# Designing an antibody Fv against a STAS domain-containing protein

The target is a STAS domain-containing protein from *Ascidiaceihabitans*.

Target sequence: MAETIKLTARLDLSFSEKLVSDLKAVDAGTDIILDASDVVHFGALGAQAILATARRTHASGASLKLENVSERVEQQLGYMGLNSANLMEGTA

Starting Fv, with heavy chain (HC) and light chain (LC) each numbered sequentially: VH: EVQLLESGGGLVQPGGSLRLSCAASGITFDDYDVSYWVRQAPGKGLEWIGSIITGKKTKTYYADSAKGRFTISRDNSKNTLYLQMNSLRAEDTAVYYCARYSFDLPGGGGLWGQGTLVTVSS VL: DIQMTQSPSSLSASVGDRVTITCQASESDSINNVAWYQQKPGKAPKLLIYRASNLESGVPSRFSGSGSGTDFTLTISSLQPEDFATYYCQQLSRSKGLQRTFGGGTKVEIK

Computed backbone of the complex, before any changes:
């Protein structure tokens, strides 16, 4: 089973709080799909929230996927020394 | 400082029961937490016993060697993880470790207790 | 149940040697959730490598992991005196009810 969480346009502090809340509502061992189709701004707080989510997901043997990442968002991650693969792996 | 401390080990006869405790200090068991028990028989390798994972629901998972005999539980008011062991056999003789994922670390490693010895002998 | 076949069971090596330890899983897992642990006598295991190839925080860079599917390798590029220990691989398998299976261990001894 997989649970899809749609990311907000701006990955700020309120997004980080929402993501933590949404993760707590998901059963352990559930694959997580983060849908980035609406994302315009990908900041450091958003990246940290996603890294933490990946680590919690992996602890139960499940995977985290980041889907519909635009080329522009990948460039934003690149400026932070990251990419979508780093986020999915929980590595920084 | 964050620590896990196992207790409750000792000598028990075959067929007996024992409850191991794993007390956490410097940290509270989280709403989303992954903890597990691992044992090591003298001179032998590591063997996973079972896990407890919290989230929307709390779930427990067991190795075949433990199913039906061992139960993992958690008491948040005492900040303690338990392993209830019933119908003990000689092959259950081992050092029992509790472990907890640390989500501050990328791999979740590094939080293990010191172990408690269980000896099953007639 | 998943089996993890670890080899060799023991080896002797000198300081400065390159050491390679292998594990073979009886079944693959979708995210290559294989970890490597170091254990010294009387101590709890210490995580070195997670999800096949990632170095845990605080672990020296002479340790590395590789592999995918069923075949996994731990490498110590230049063995140090503190590396004489027993090493275990471990797979977490979601397809088998979140089972964790350790390999039999590899004791690394001074030559």
């Amino acid at each position: 089973m997989a649970e899809t969480i749609k990311l907000t346009a701006r990955l700020d502090l309120s997004f980080s709080e929402k993501l933590v809340s949404d993760l707590k509502a998901v059963d352990a061992g559930t694959d997580i799909i983060l849908d980035a189709s609406d994302v315009v701004h990908f900041g450091a707080l958003g990246a940290q929230a996603i890294l933490a989510t990946a680590r919690r997901t992996h602890a139960s043997g499940a995977s985290l996927k980041l889907e519909n990442v635009s080329e522009r968002v990948e460039q934003q991650l690149g400026y932070m020394g990251l990419n979508s693969a780093n986020l999915m792996e929980g590595t920084a | 400082e964050v620590q896990l401390l196992e207790s409750g080990g000792g000598l028990v006869q075959p067929g007996g029961s024992l409850r191991l405790s794993c007390a956490a200090s410097g940290i509270t068991f989280d709403d989303y937490d992954v903890s597990y028990w691992v044992r090591q028989a003298p001179g032998k390798g590591l063997e996973w016993i079972g896990s407890i994972i919290t989230g929307k629901k709390t779930k427990t998972y067991y190795a075949d060697s433990a199913k039906g005999r061992f139960t993992i539980s958690r008491d948040n008011s005492k900040n303690t993880l338990y392993l209830q062991m019933n119908s003990l056999r000689a092959e259950d003789t081992a050092v029992y470790y509790c472990a907890r994922y640390s989500f501050d670390l990328p791999g979740g490693g590094g939080l293990w207790g010191q172990g408690t010895l269980v000896t099953v002998s007639s | 149940d998943i089996q993890m076949t670890q080899s060799p069971s023991s080896l002797s090596a000198s300081v400065g040697d390159r050491v390679t330890i292998t594990c073979q899983a009886s079944e693959s897992d979708s995210i290559n959730n294989v970890a490597w642990y170091q254990q010294k006598p009387g101590k709890a295991p210490k995580l070195l490598i997670y999800r096949a190839s990632n170095l845990e925080s605080g672990v020296p860079s002479r340790f590395s992991g590789s592999g995918s599917g069923t075949d996994f390798t731990l490498t110590i590029s230049s063995l140090q005196p503190e590396d004489f220990a027993t090493y275990y691989c471990q797979q977490l398998s979601r397809s088998k009810g979140l089972q964790r299976t350790f390999g039999g261990g590899t004791k690394v001894e001074i030559k």

All structures and outcomes here are computed predictions, with no laboratory measurement behind them.

## Candidate 1: LC Arg51→Leu and Leu92→Asn

LC Arg51, in CDR-L2, forms a salt bridge with target Glu89 and hydrogen bonds to its backbone and to target His58. LC Leu92, in CDR-L3, rests against target Gly61.

The pair is predicted to be severely damaging. No reliable bound arrangement emerges. Leucine cannot supply arginine's charge or hydrogen bonds, a plausible cause, although Asn92 may contribute.

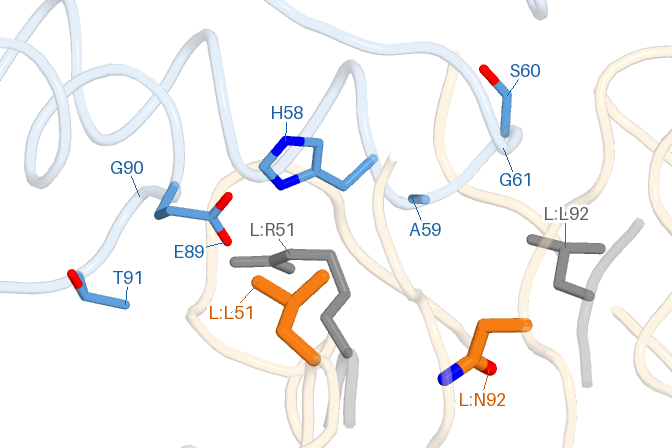
LC Arg51→Leu and Leu92→Asn overlaid on the earlier pose near target His58, Gly61 and Glu89, with old side chains gray, new ones orange and target residues blue. Each close-up shows one of several predicted models, with close polar atoms joined by dashes; the description keeps to bonds found in a majority of the models.

## Candidate 2: HC Phe103→Tyr and LC Arg94→Tyr

HC Phe103, in CDR-H3, lies against the helical target residues Arg55, Arg56 and Ala59. LC Arg94, in CDR-L3, pairs with target Asp31 and touches target Gly61 and Ala62.

Predicted affinity falls steeply. The model cannot place the Fv with confidence. Losing the salt bridge or adding a hydroxyl to a closely packed ring could each be responsible.

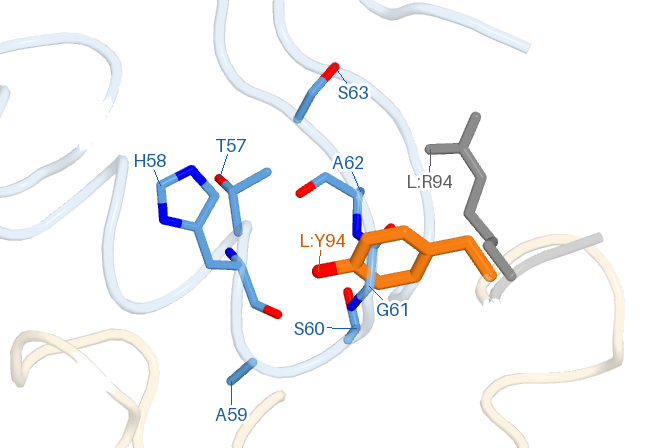
LC Arg94→Tyr overlaid on the earlier pose beside target Gly61, Ala62 and Ser63.

## Candidate 3: LC Leu98→Gly and Gln99→Arg

In CDR-L3, LC Leu98 only grazes target Ser60, and LC Gln99 has no persistent partner.

These substitutions are computed to be favorable, giving a new best design. Neither residue gains a contact. Elsewhere, the HC Phe103 backbone hydrogen bonds to target Arg55, and HC Tyr32 trades its bond to target Arg56 for packing against target Leu23 and Lys24. LC Arg94 leaves target Gly61 and Ala62. The benefit may come indirectly, through loop shape.

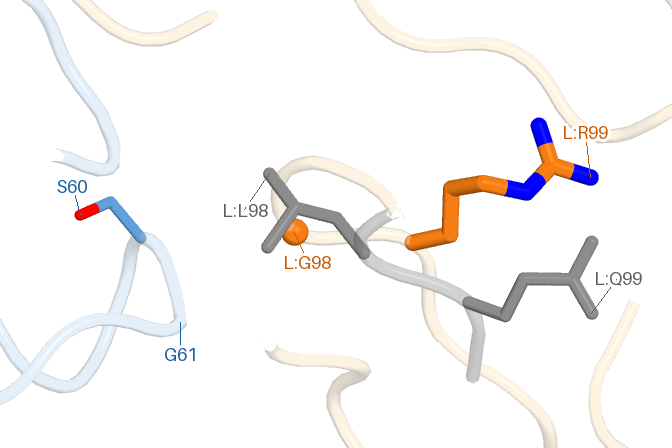
LC Leu98→Gly and Gln99→Arg with target Ser60 and Gly61.

## Candidate 4: LC Tyr50→Gln and Arg51→Ser

The framework residue LC Tyr50 leans on target Thr91, while LC Arg51 engages target His58 and Glu89.

The result is computed to be strongly unfavorable. Again, no dependable complex appears. Serine is polar but short and uncharged, so the Glu89 salt bridge is a likely casualty; removing the neighboring ring may also matter.

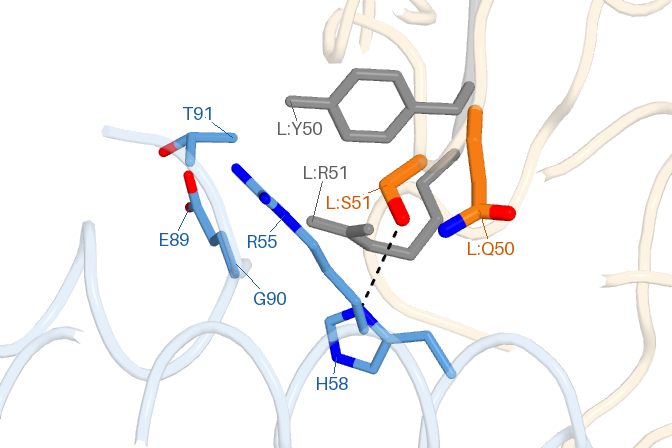
LC Tyr50→Gln and Arg51→Ser with target His58, Glu89 and Thr91.

## Candidate 5: HC Gly108→Ser

HC Gly108, in CDR-H3, makes no lasting contact with the target.

Predicted affinity falls, and the glycine stays. Ser108 brushes target Arg55 and LC Asn54 gains a hydrogen bond to target Glu89, but HC Phe103 loses contact with target Ala59. Serine allows fewer backbone conformations than glycine and may shift the loop in this setting.

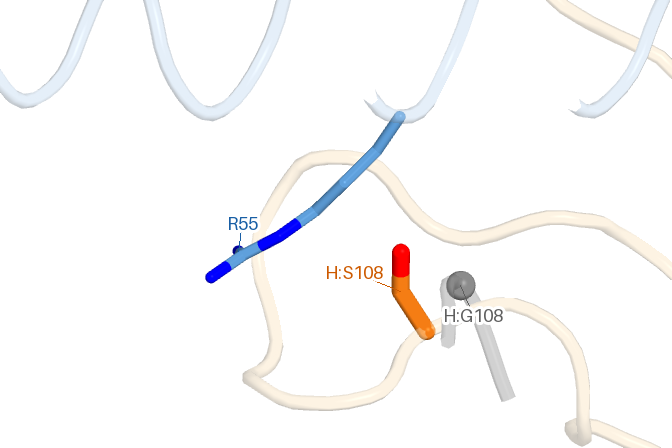
HC Gly108→Ser beside target Arg55.

## Candidate 6: HC Ser102→Asp and Asp104→Gln

Within CDR-H3, HC Ser102 has no regular partner, and HC Asp104 has a backbone hydrogen bond with target Arg55.

The combination is predicted to be advantageous and is carried forward. Asp102 makes no stable contact, and Gln104 lightly touches target Gln48 and Arg55. LC Ile31 now meets target Gly61, and LC Asn54 bonds to target Glu89. Moving the negative charge may settle the loop, but neither substitution can be credited separately.

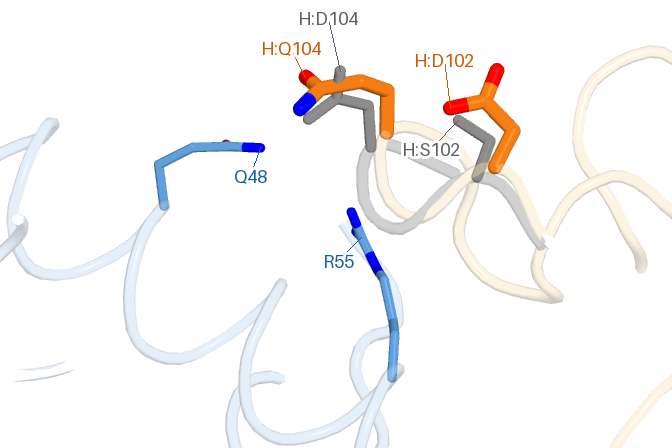
HC Ser102→Asp and Asp104→Gln with target Gln48 and Arg55.

## Candidate 7: HC Phe103→Tyr and Pro106→Ile

HC Phe103 covers target Arg55, Arg56 and Ala59, with its backbone bonded to Arg55. HC Pro106, in the same loop, skims Arg55 and the target's C-terminal residues.

This candidate is computed to be unfavorable and is dropped. Tyr103 touches and hydrogen bonds to Arg56 but gives up Arg55 and Ala59, while Ile106 packs against target Gln48 and Arg55. The hydroxyl may draw the ring out of position, or the loop may need proline's rigidity.

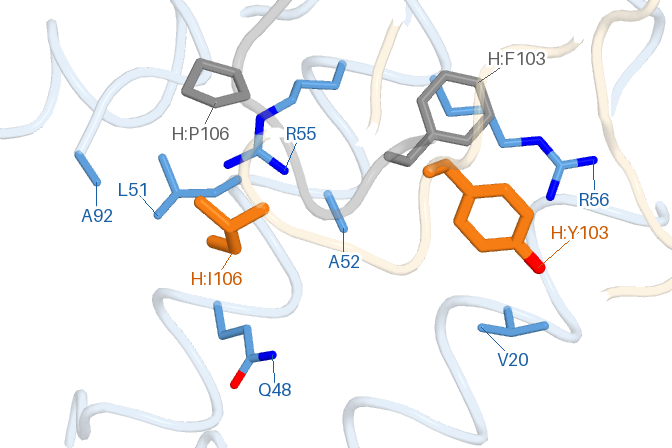
HC Phe103→Tyr and Pro106→Ile with target Gln48, Arg55 and Arg56.

## Candidate 8: HC Phe103→Asp and LC Asn54→Asp

HC Phe103 sits on the target helix at Arg55, Arg56 and Ala59. LC Asn54, in CDR-L2, hydrogen bonds to target Glu89.

A large fall in predicted affinity follows. The model finds no convincing pose. Aspartate might seem a good partner for the target arginines, but it lacks the ring's broad nonpolar surface. LC Asp54 would also place a negative charge beside Glu89.

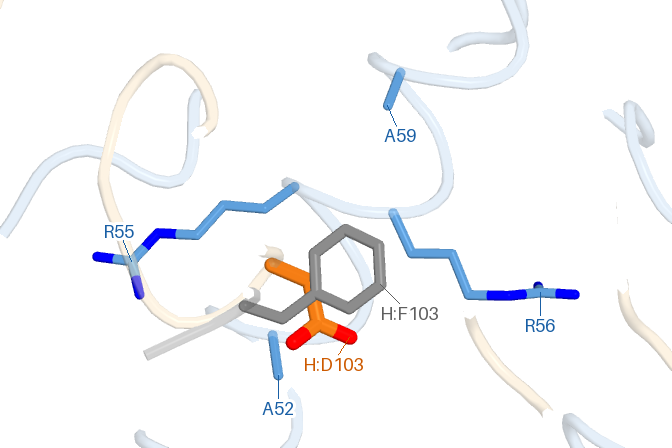
HC Phe103→Asp with target Ala52, Arg55, Arg56 and Ala59.

## Candidate 9: LC Asn54→Tyr, Leu92→Val and Gly98→Leu

LC Asn54 bonds to target Glu89, LC Leu92 contacts target Ala59 and Gly61, and LC Gly98 lies just within reach of target Ser60.

Together the substitutions are predicted to be damaging and are not kept. Tyr54 loses the Glu89 bond and takes over target Thr91 from LC Tyr50. Val92 makes only light contact, while the restored Leu98 packs against target Gly29 and Ser60. The added packing apparently fails to offset the losses.

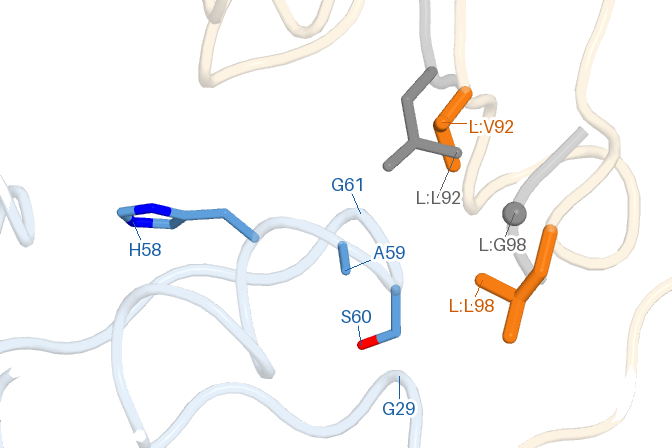
LC Leu92→Val and Gly98→Leu with target Gly29, Ala59, Ser60 and Gly61.

## Candidate 10: HC Gly110→Leu

HC Gly110, near the end of CDR-H3, has no consistent target contact.

Predicted affinity rises, and this becomes the best design so far. Leu110 also stays clear of the target. However, LC Arg51 regains its hydrogen bond to target His58, and both it and LC Asn54 pack against target Glu89. Leucine may steady the loop base or the pairing of the two chains.

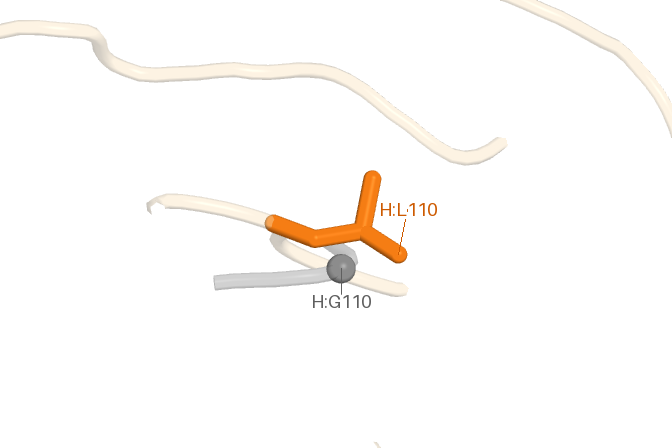
HC Gly110→Leu, with no target residue near enough to draw.

## Candidate 11: HC Thr54→Ser

HC Thr54, in CDR-H2, has a backbone hydrogen bond with target Arg56.

The substitution is predicted to be tolerated, with essentially no change, so the best design so far stands. Ser54 only brushes Arg56, while HC Lys56 gains packing and a backbone hydrogen bond with target Val26. These changes may roughly cancel.

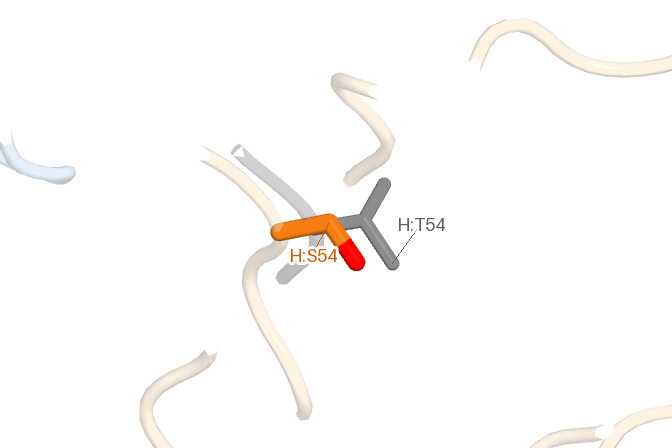
HC Thr54→Ser, with no target residue in drawing range.

## Candidate 12: HC Gln104→Glu and LC Asn54→Arg

HC Gln104 now has a backbone hydrogen bond with target Gln48. LC Asn54 touches and bonds to target Glu89.

The pair is computed to be highly unfavorable. Arg54 does form a salt bridge with Glu89, but LC Arg51 loses its Glu89 packing and its hydrogen bond to target His58, and LC Tyr50 leaves target Thr91. Glu104 loses the Gln48 bond. A second arginine may crowd the first, though the glutamate could share the blame.

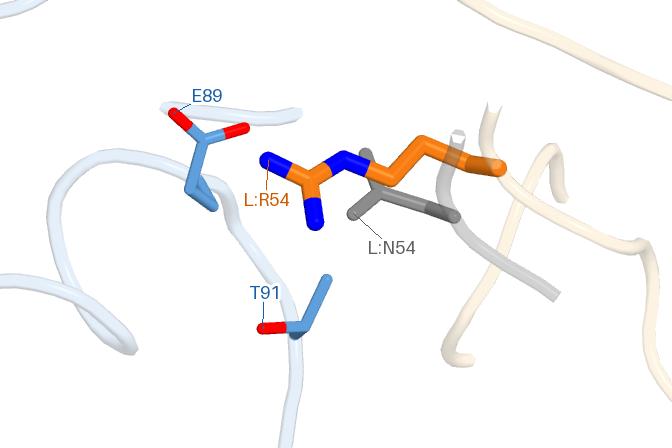
LC Asn54→Arg with target Glu89 and Thr91.

## Candidate 13: HC Tyr32→Phe, HC Gly108→Ser and LC Leu92→Val

HC Tyr32, in CDR-H1, packs against target Leu23 and Arg56. HC Gly108 has no steady partner, and LC Leu92 meets target Ala59 and Gly61.

This set is predicted to be advantageous, and all three substitutions are retained. Phe32 keeps only Arg56, while Ser108 and Val92 touch the target lightly. New backbone hydrogen bonds link HC Lys56 to target Val26 and HC Gly107 to target Arg55. Ser108 lowered predicted affinity alone in candidate 5, so either its effect depends on context or the other changes outweigh it.

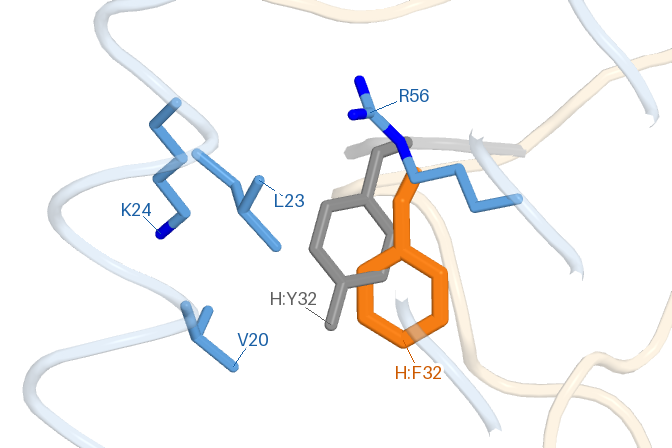
HC Tyr32→Phe with target Leu23, Lys24 and Arg56.

## Candidate 14: LC Arg100→Trp

LC Arg100, in CDR-L3, hydrogen bonds to the backbone of target Ala59.

With tryptophan, predicted affinity falls, so arginine is kept. Trp100 finds no lasting contact. HC Tyr36 picks up the Ala59 bond, but HC Leu105 and Gly107 lose their backbone bonds to target Arg55. The rigid ring probably cannot match arginine's flexible reach.

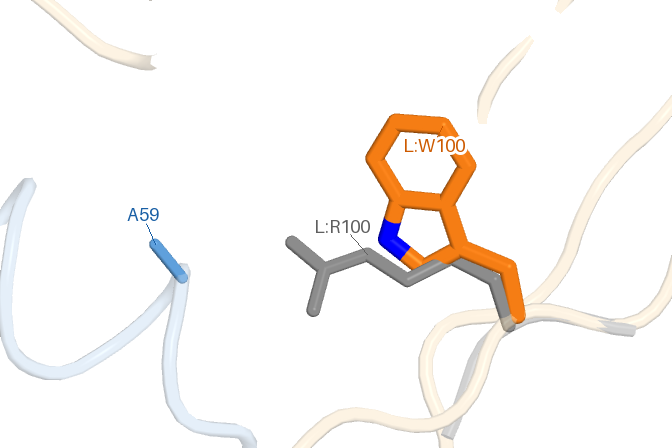
LC Arg100→Trp near target Ala59.

## Candidate 15: HC Gly107→Pro and LC Arg51→Ile

The HC Gly107 backbone bonds to target Arg55. LC Arg51 hydrogen bonds to target His58 and pairs with target Glu89.

These substitutions are predicted to be very damaging. Pro107 preserves its bond, although HC Leu105 loses its own to Arg55. Ile51 keeps only packing against His58, and LC Asn54 also loses its Glu89 bond. A new salt bridge from HC Lys59 to target Asp27 does not compensate. Losing Arg51 is the likeliest cause, though proline may contribute.

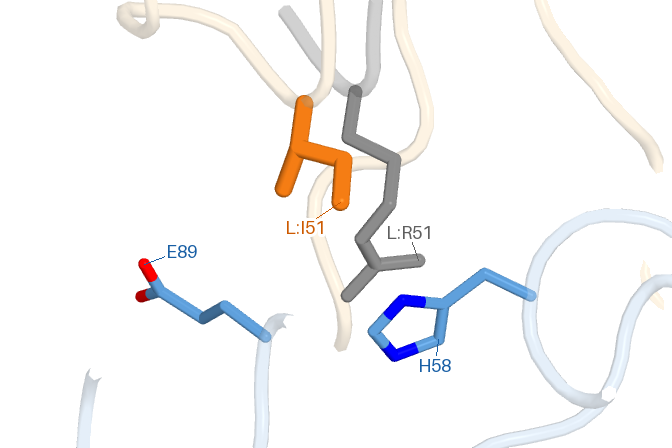
LC Arg51→Ile with target His58 and Glu89.

## The final design

Candidate 13 is the best overall, with a confidently modelled interface and predicted affinity far above the start. It carries HC Tyr32→Phe, Ser102→Asp, Asp104→Gln, Gly108→Ser and Gly110→Leu, plus LC Leu92→Val, Leu98→Gly and Gln99→Arg.

Final sequence: VH: EVQLLESGGGLVQPGGSLRLSCAASGITFDDFDVSYWVRQAPGKGLEWIGSIITGKKTKTYYADSAKGRFTISRDNSKNTLYLQMNSLRAEDTAVYYCARYDFQLPGSGLLWGQGTLVTVSS VL: DIQMTQSPSSLSASVGDRVTITCQASESDSINNVAWYQQKPGKAPKLLIYRASNLESGVPSRFSGSGSGTDFTLTISSLQPEDFATYYCQQVSRSKGGRRTFGGGTKVEIK

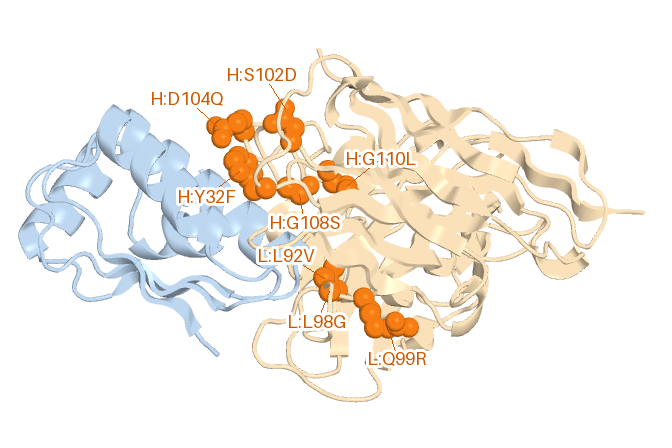
The final complex, with the target pale blue, the binder pale orange and side chains that differ from the start as orange spheres.

## What this target wants from a binder

At target His58 and Glu89, the predictions favor a long, positive hydrogen-bond donor, LC Arg51, beside a small neutral amide, LC Asn54. Along the target helix from Ala52 to Ala59, they favor a nonpolar ring, HC Phe103, with CDR-H3 backbone bonds to target Arg55 and LC Arg100 reaching the backbone of target Ala59. Salt bridges from HC Asp31 to target Lys24 and from LC Arg94 to target Asp31 complete the modelled interface, along with HC Lys56 backbone bonds to target Lys24 and Val26.

The predictions argue against uncharged residues at LC 51, charged or bulky ones at LC 54, tyrosine or aspartate at HC 103, and tryptophan at LC 100, though only the last was tested alone. They favor keeping these anchors and varying loop positions with little direct contact, such as HC 110, even if not every such change helps.